User: A histidine, whose ring can both pack and hydrogen-bond, sits on a helix of our target, a gamma-glutamylcyclotransferase family protein from Bacillaceae.

Target: MSSKSQIQDKNMKSSLVFVYGTLRKGESNHHLLAGTNCVNERAWINGTLYDTGQGYPALSLTPFGSVYGEVYEVDDKLISKLDQLEGYQFGRERNLYEREMKKIMTNDGLVETYIYTVDHNPSLCIKRIECGDWVNRS

Starting nanobody: EVKLVESGGGLVQPGGSLRLSCAASGSTSGIIYMGWYRQTPGKQRDLVADINKGGGTNYGDSVKGRFTISRDNTKNTVYLQMNSLKPEDTAVYYCYGLTTKRPSYWGQGTQVTVSS

Backbone model:
């Protein structure tokens, strides 16, 4: 399912991104978010988290389960770098991860953010992370 | 595996210039950005500059207009021209290579010292 949301802001050069894996605080790619604003340090979405066996997780959106992460404010240049990291290109028939706009739950209510998922690439869903939390996985 | 080797650091007076090089070897086809982060004692590494395969660049705010990153695709090497150097540019400069989904590769670091 593909959805377009209208981003309305007089000076919009930034977006919100929900991160649940290697971009999280303390993880191997977090340095890419240096200098950005962390809007929510604890956020979540219904879904299932998997360990791909390659050093990074995959997220499949399901109506049950919880996947925990963080929300960051990023500009257009950083979004482009994150797309390349996640193997996403707009309009391409097959991407490693898809970028979608979704409502994310936070302690302050629902927030719309970009999120990278594997709903169109289930081969990455190797081993379920039962707790839904990459950072606190056992 | 990718190996990154920096060179070109050293001691320079304020207002001076240095040129850093980073050569990548090994399985380099998966690298989508190459560039530099720098670190002062007690701080996290901060982006200085990087460049993707298509020539798109990013710069840290404190170095815009003074530093220029460039790439020689035939040598898998990136260069950082650092002009108008200030004491606050003193740091260890680490070459890095960003790959899709996997942890970034890092060089060993090269010291740049800007001091009178």
């Amino acid at each position: 399912m593909s959805s377009k949301s209208q981003i309305q802001d007089k000076n919009m050069k930034s977006s919100l991104v929900f991160v649940y894996g290697t971009l999280r605080k303390g993880e191997s790619n977090h340095h890419l978010l240096a200098g950005t604003n962390c809007v929510n340090e604890r956020a979540w979405i219904n879904g299932t988290l998997y360990d791909t066996g390659q050093g990074y997780p995959a997220l499949s959106l399901t109506p049950f389960g919880s996947v925990y992460g963080e929300v960051y404010e990023v500009d257009d240049k950083l979004i482009s770098k994150l797309d390349q990291l996640e193997g996403y290109q707009f309009g391409r028939e097959r991407n490693l991860y898809e970028r979608e706009m979704k409502k994310i739950m936070t302690n302050d209510g629902l927030v719309e953010t970009y999120i990278y998922t594997v709903d169109h690439n289930p081969s990455l869903c190797i081993k379920r992370i039962e707790c839904g939390d990459w950072v606190n996985r056992s | 595996e990718v190996k990154l080797v920096e060179s070109g650091g050293g001691l320079v007076q304020p207002g001076g210039s240095l040129r850093l090089s980073c050569a990548a070897s090994g399985s380099t086809s998966g690298i989508i950005y190459m560039g530099w982060y720098r670190q002062t004692p007690g701080k996290q590494r901060d982006l200085v500059a990087d460049i993707n395969k298509g020539g798109g660049t990013n710069y840290g705010d404190s170095v815009k207009g003074r530093f220029t990153i460039s790439r020689d695709n035939t040598k898998n090497t990136v260069y950082l021209q650092m002009n108008s150097l200030k004491p606050e540019d003193t740091a260890v400069y680490y070459c890095y290579g960003l790959t899709t989904k996997r942890p970034s590769y890092w060089g060993q670091g090269t010291q740049v010292t800007v001091s009178s």

How should I read the comparisons?

Model: Structures and outcomes alike come from computation, with nothing measured. Each candidate edits the nanobody and is compared with the running best, initially this starting design, which has no reliable pose. Numbering is sequential along each chain.

User: What about methionine in place of Tyr33 in CDR1, with isoleucine in place of Leu98 in CDR3?

Model: Predicted affinity is lower. Neither design settles into a trustworthy pose, so contacts cannot explain why. The start remains the running best.

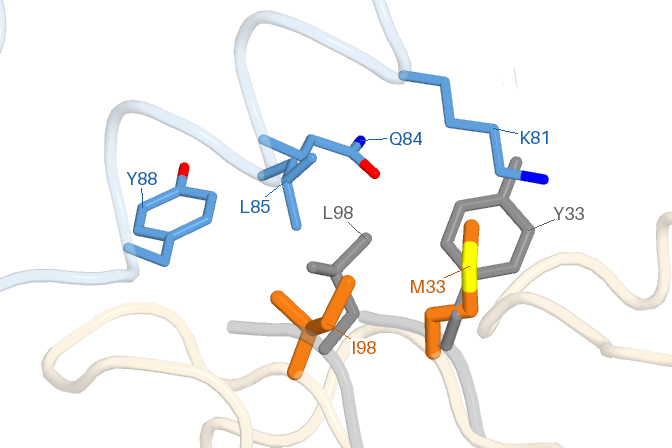
Met33 and Ile98 near target Lys81, Gln84 and Leu85, with the old binder laid onto the new pose (old side chains gray, new orange, target blue). These views use one predicted model apiece and draw its polar contacts as dashes; the text goes by what most predictions agree on, which may be fewer bonds.

User: And valine in place of Thr100, in CDR3?

Model: This is predicted to boost binding, and becomes the running best. A credible pose appears, with Val100 brushing the target's Gln84, Leu85, Gly87 and Leu96. Valine trades threonine's hydroxyl for a methyl, which probably suits the two leucines.

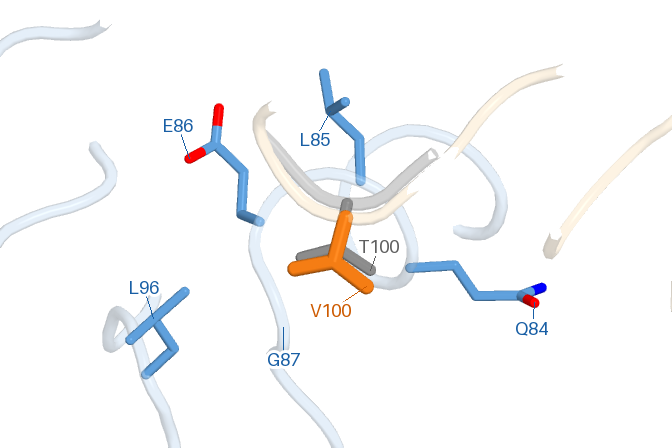
Valine in place of Thr100, near target Gln84, Leu85, Gly87 and Leu96.

User: Tyrosine in place of Asn52 in CDR2, plus arginine in place of Tyr96 in CDR3?

Model: Predicted affinity falls sharply. In the running best, Asn52 grazes target Gln84, and Tyr96 grazes target His31, Leu32 and Lys81. The candidate has no dependable pose. Added bulk or a positive charge near that lysine could be responsible.

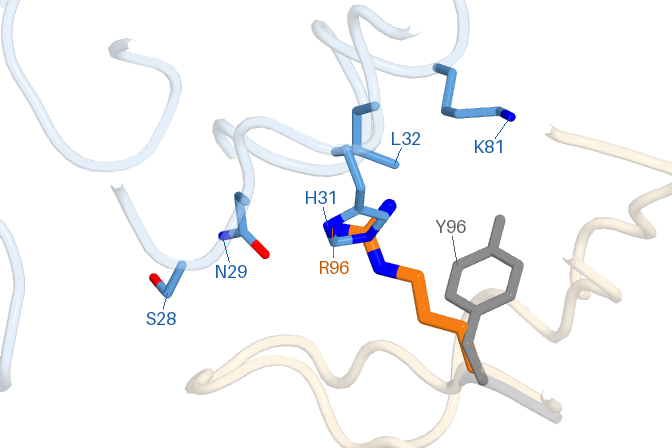
Arginine in place of Tyr96, laid onto the earlier pose near target His31, Leu32 and Lys81.

User: Asparagine in place of Ile32, in CDR1?

Model: The edit is predicted to diminish binding greatly, leaving the pose uncertain. Ile32 packs against target Gln84, and a polar amide presumably cannot supply the same nonpolar surface.

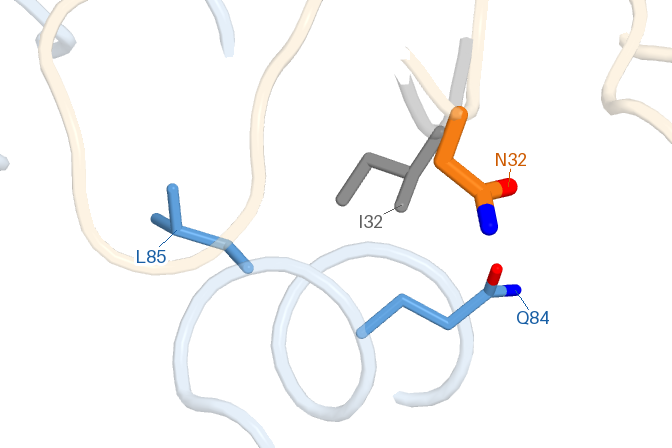
Asparagine in place of Ile32, laid onto the earlier pose near target Gln84 and Leu85.

User: How does phenylalanine in place of Tyr33 fare?

Model: Predicted affinity is much lower. Tyr33 rests against target Lys81 and Gln84 and hydrogen-bonds to the latter. Phenylalanine lacks only the hydroxyl, yet no reliable pose remains, suggesting that this bond helps anchor the nanobody.

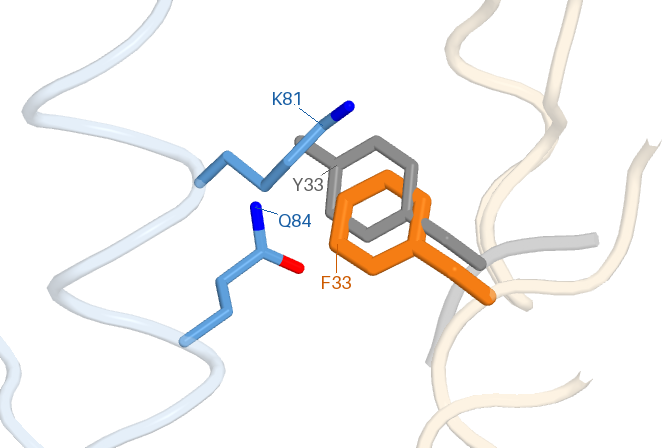
Phenylalanine in place of Tyr33, near target Lys81 and Gln84.

User: Leucine in place of Asn52?

Model: A large drop in affinity is predicted, with no convincing pose. Asn52's slight contact with target Gln84 hardly explains so much; its amide may help shape CDR2.

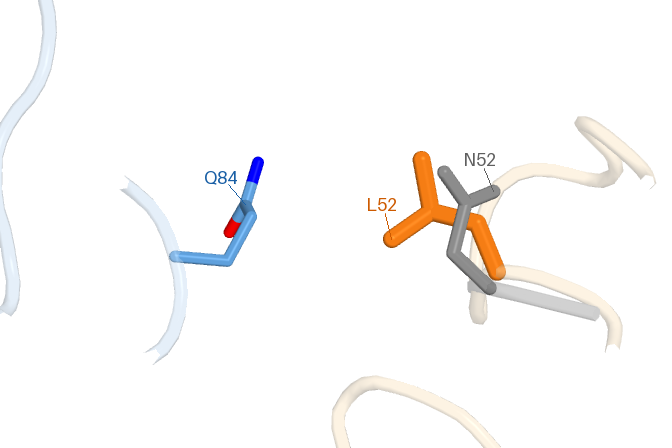
Leucine in place of Asn52, near target Gln84.

User: What of leucine in place of both Tyr33 and Asn52?

Model: The pair is predicted to diminish binding severely, and the pose is unresolved. Leucine cannot reproduce Tyr33's hydrogen bond to target Gln84, though the edit at 52 is already costly alone.

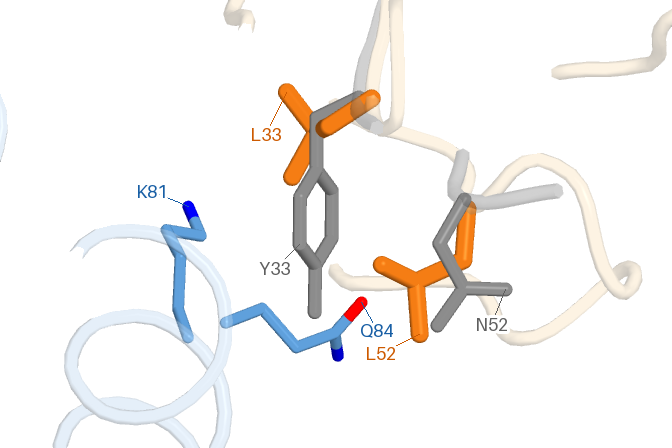
Leu33 and Leu52, laid onto the earlier pose near target Lys81 and Gln84.

User: Asparagine in place of Ile31 in CDR1, with methionine in place of Leu98?

Model: Predicted affinity is higher, so both edits join Val100 in the running best. Binder position 31 makes no lasting contact either way. Leu98 packs against target Leu32 and Leu85, while the longer, flexible Met98 also reaches Lys81 and Gln84. The binder's Thr57 gains a backbone hydrogen bond to target Lys77, and Tyr33 stops packing on Gln84. Methionine's reach is a plausible cause, but neither edit is isolated.

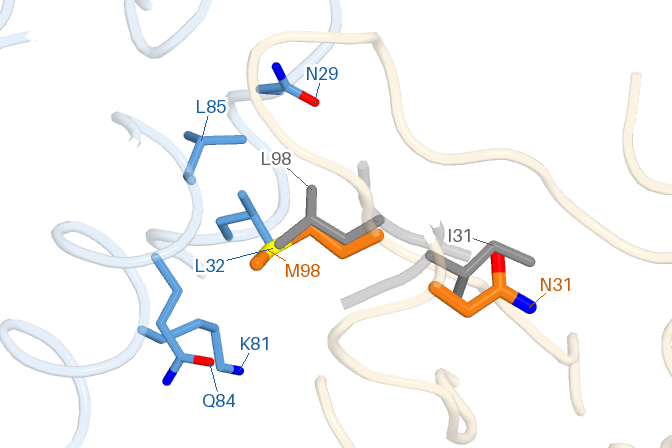
Met98 and Asn31, shown with target Leu32, Lys81, Gln84 and Leu85.

User: Aspartate in place of Asn52, and histidine in place of Pro103 in CDR3?

Model: Modelled affinity is far lower, without a reliable pose. In the running best, Asn52 skims target Gln84 and Pro103 lies against target Ser28. Losing proline's rigidity or adding charge at 52 might unsettle the loops.

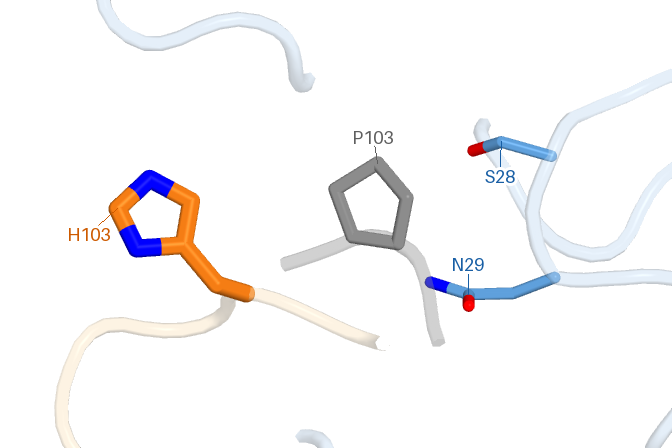
Histidine in place of Pro103, laid onto the earlier pose near target Ser28 and Asn29.

User: With Met98 present, what does phenylalanine in place of Tyr33 do?

Model: It is predicted to diminish binding. The pose survives and the ring packs against target Lys81 and Gln84, but the hydrogen bond to Gln84 disappears, as does Met98's contact there. Packing apparently cannot replace the hydroxyl.

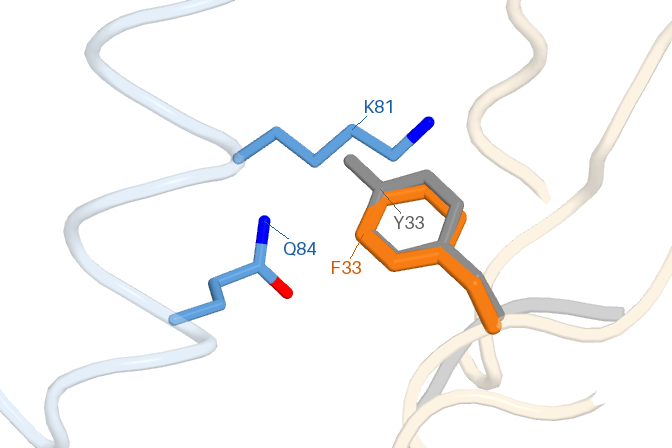
Phenylalanine in place of Tyr33, beside target Lys81 and Gln84.

User: Tyrosine in place of Val100?

Model: Predicted affinity drops steeply. Tyrosine still brushes target Gln84 and Leu85 but loses valine's contacts with Gly87 and Leu96. The binder also loses Thr57's bond to target Lys77 and Met98's packing on Gln84. The ring is probably too bulky here.

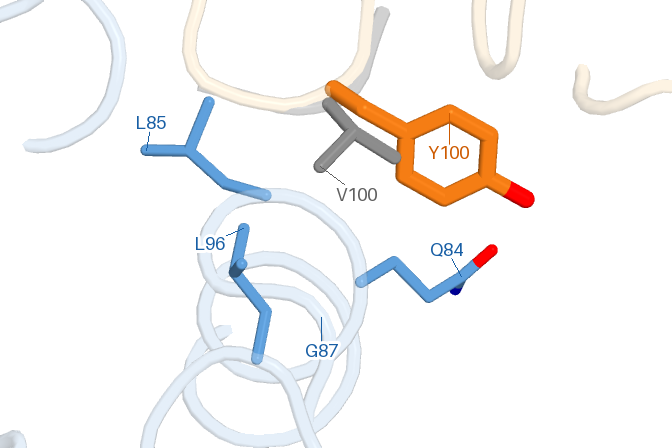
Tyrosine in place of Val100, near target Gln84, Leu85, Gly87 and Leu96.

User: Leucine in place of Met98, with threonine in place of Val100?

Model: Together they are predicted to diminish binding greatly. Both residues revert to the start, and the pose around target Leu85 becomes uncertain. Asn31, the only remaining edit, seems unable to hold it alone.

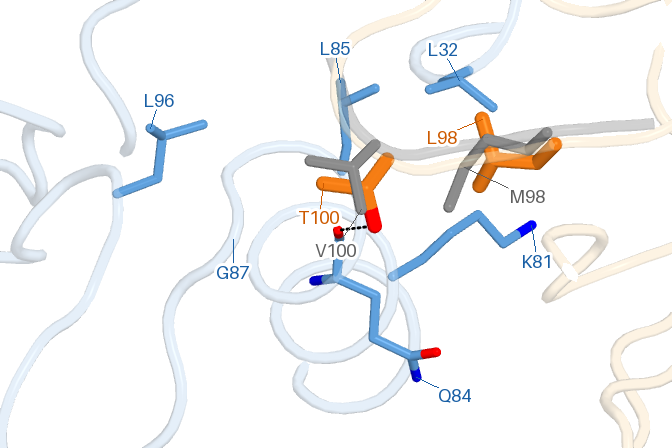
Leu98 and Thr100, near target Leu32, Lys81, Gln84 and Leu85.

User: In CDR2, serine in place of Asn52 and glycine in place of Asn58?

Model: Computed affinity is much lower. The asparagines lightly touch the target, Asn52 at Gln84 and Asn58 at Lys77 and Lys81, whereas their smaller replacements make no steady contact. The pose shifts and Met98 leaves Gln84, so these light contacts may help align the nanobody.

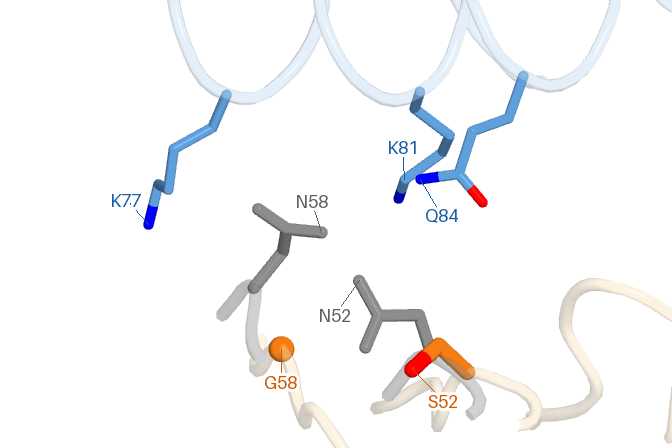
Ser52 and Gly58, shown with target Lys77, Lys81 and Gln84.

User: Arginine in place of Thr99, in CDR3?

Model: The edit is predicted to boost binding and enters the running best. Either residue only grazes target Leu85, but the binder's Lys101 gains a backbone hydrogen bond to target Asn29. The benefit may be indirect, through the loop's shape.

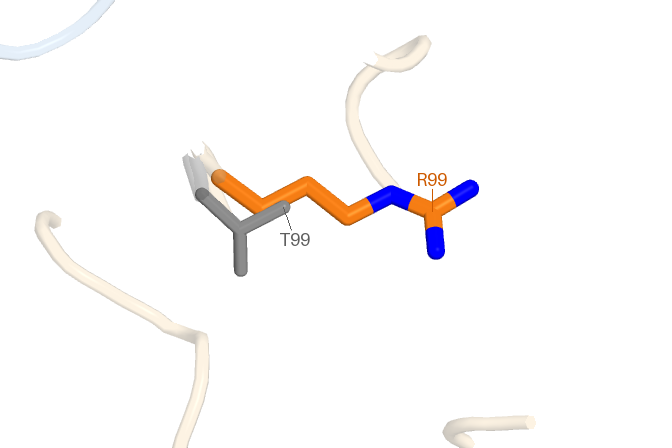
Arginine in place of Thr99, with no target residue close enough to draw.

User: Phenylalanine in place of Tyr33, plus aspartate in place of Gly54 in CDR2?

Model: Predicted affinity is lower. Binder position 54 has no persistent contact before or after. Phe33 packs against target Lys81 and Gln84, but the hydrogen bond and Met98's contact with Gln84 both go.

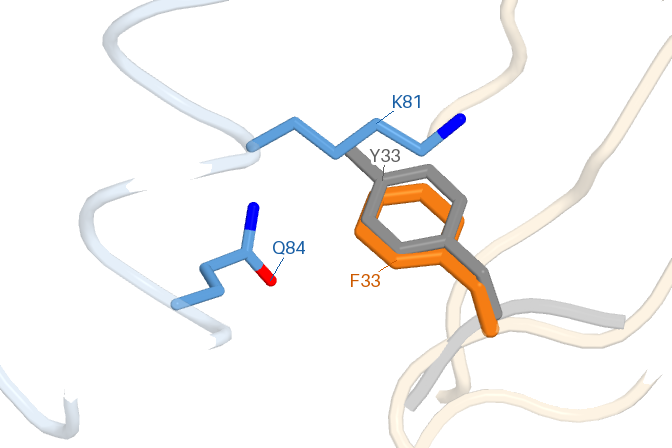
Phenylalanine in place of Tyr33, next to target Lys81 and Gln84.

User: Within CDR3, histidine in place of Tyr96 and leucine in place of Arg102?

Model: This candidate is predicted to diminish binding. His96 packs against and hydrogen-bonds to target His31, which Tyr96 only grazes, but the binder's Tyr37 loses its bond to His31's backbone. Leu102 keeps arginine's backbone bond to target Asn29 and packing on Tyr56, while losing the hydrogen bond to Gln54. Met98 also leaves target Gln84. The losses seem to outweigh the gain, though neither edit can be singled out.

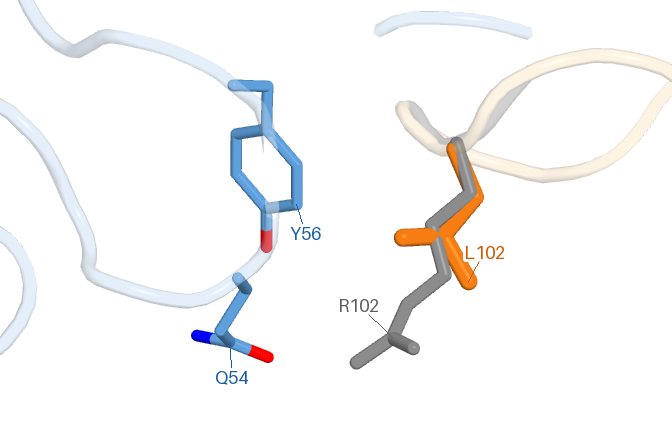
Leucine in place of Arg102, near target Gln54 and Tyr56.

User: And phenylalanine in place of Tyr33 alone, with Arg99 present?

Model: Affinity is predicted to be lower. The ring packs against target Lys81 and Gln84, while the hydrogen bond and Met98's packing on Gln84 vanish. These losses therefore arise without Asp54.

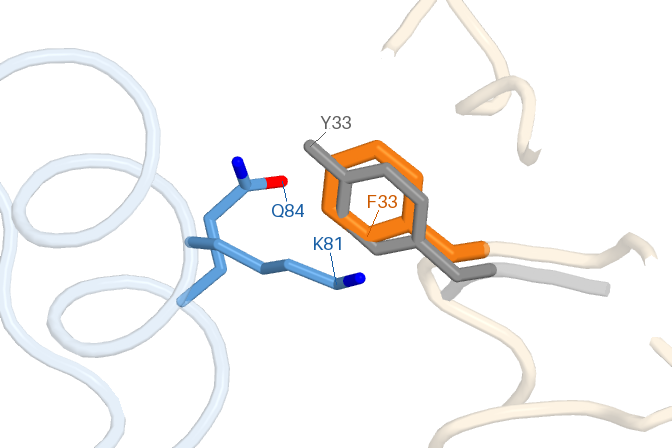
Phenylalanine in place of Tyr33, alongside target Lys81 and Gln84.

User: Which design is best overall?

Model: The one carrying Asn31, Met98, Arg99 and Val100. Its predicted affinity is far higher than the start's, and its interface is confidently modelled.

Final nanobody: EVKLVESGGGLVQPGGSLRLSCAASGSTSGNIYMGWYRQTPGKQRDLVADINKGGGTNYGDSVKGRFTISRDNTKNTVYLQMNSLKPEDTAVYYCYGMRVKRPSYWGQGTQVTVSS

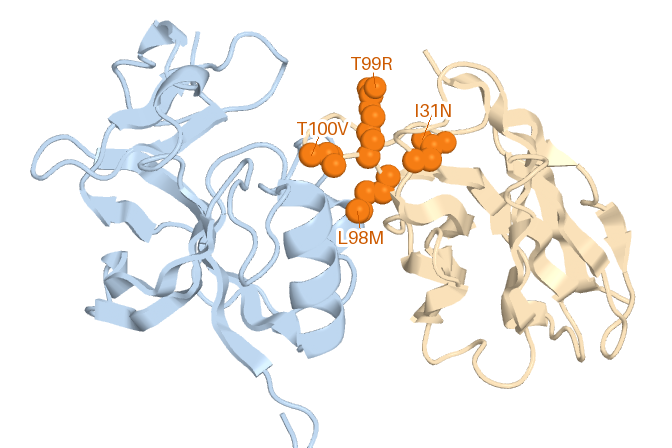
The final complex, target pale blue and binder pale orange, with side chains that differ from the start as orange spheres.

User: What does this target want from a binder?

Model: Along the target helix bearing Lys81, Gln84 and Leu85, the predictions favor nonpolar packing with well-placed polar groups. The binder supplies isoleucine at 32, tyrosine with its hydroxyl at 33, flexible methionine at 98 and compact, nonpolar valine at 100. Its Asp50 forms a salt bridge with Lys81.

In CDR3, Lys101 forms a salt bridge with target Glu86 and packs against Tyr56, Leu96 and Tyr97. Arg102 hydrogen-bonds to target Gln54, both residues bond to Asn29 through their backbones, and Arg99 may support the loop. Target His31 is held by the binder's Tyr37, Ser104 and Trp106, which, like Asp50 and Lys101, are untested by edits.

The predictions argue against removing Tyr33's hydroxyl, putting asparagine at 32, or placing threonine or a bulky ring at 100. They also favor keeping Asn52, since every candidate replacing it has far lower predicted affinity, although only leucine is tested alone.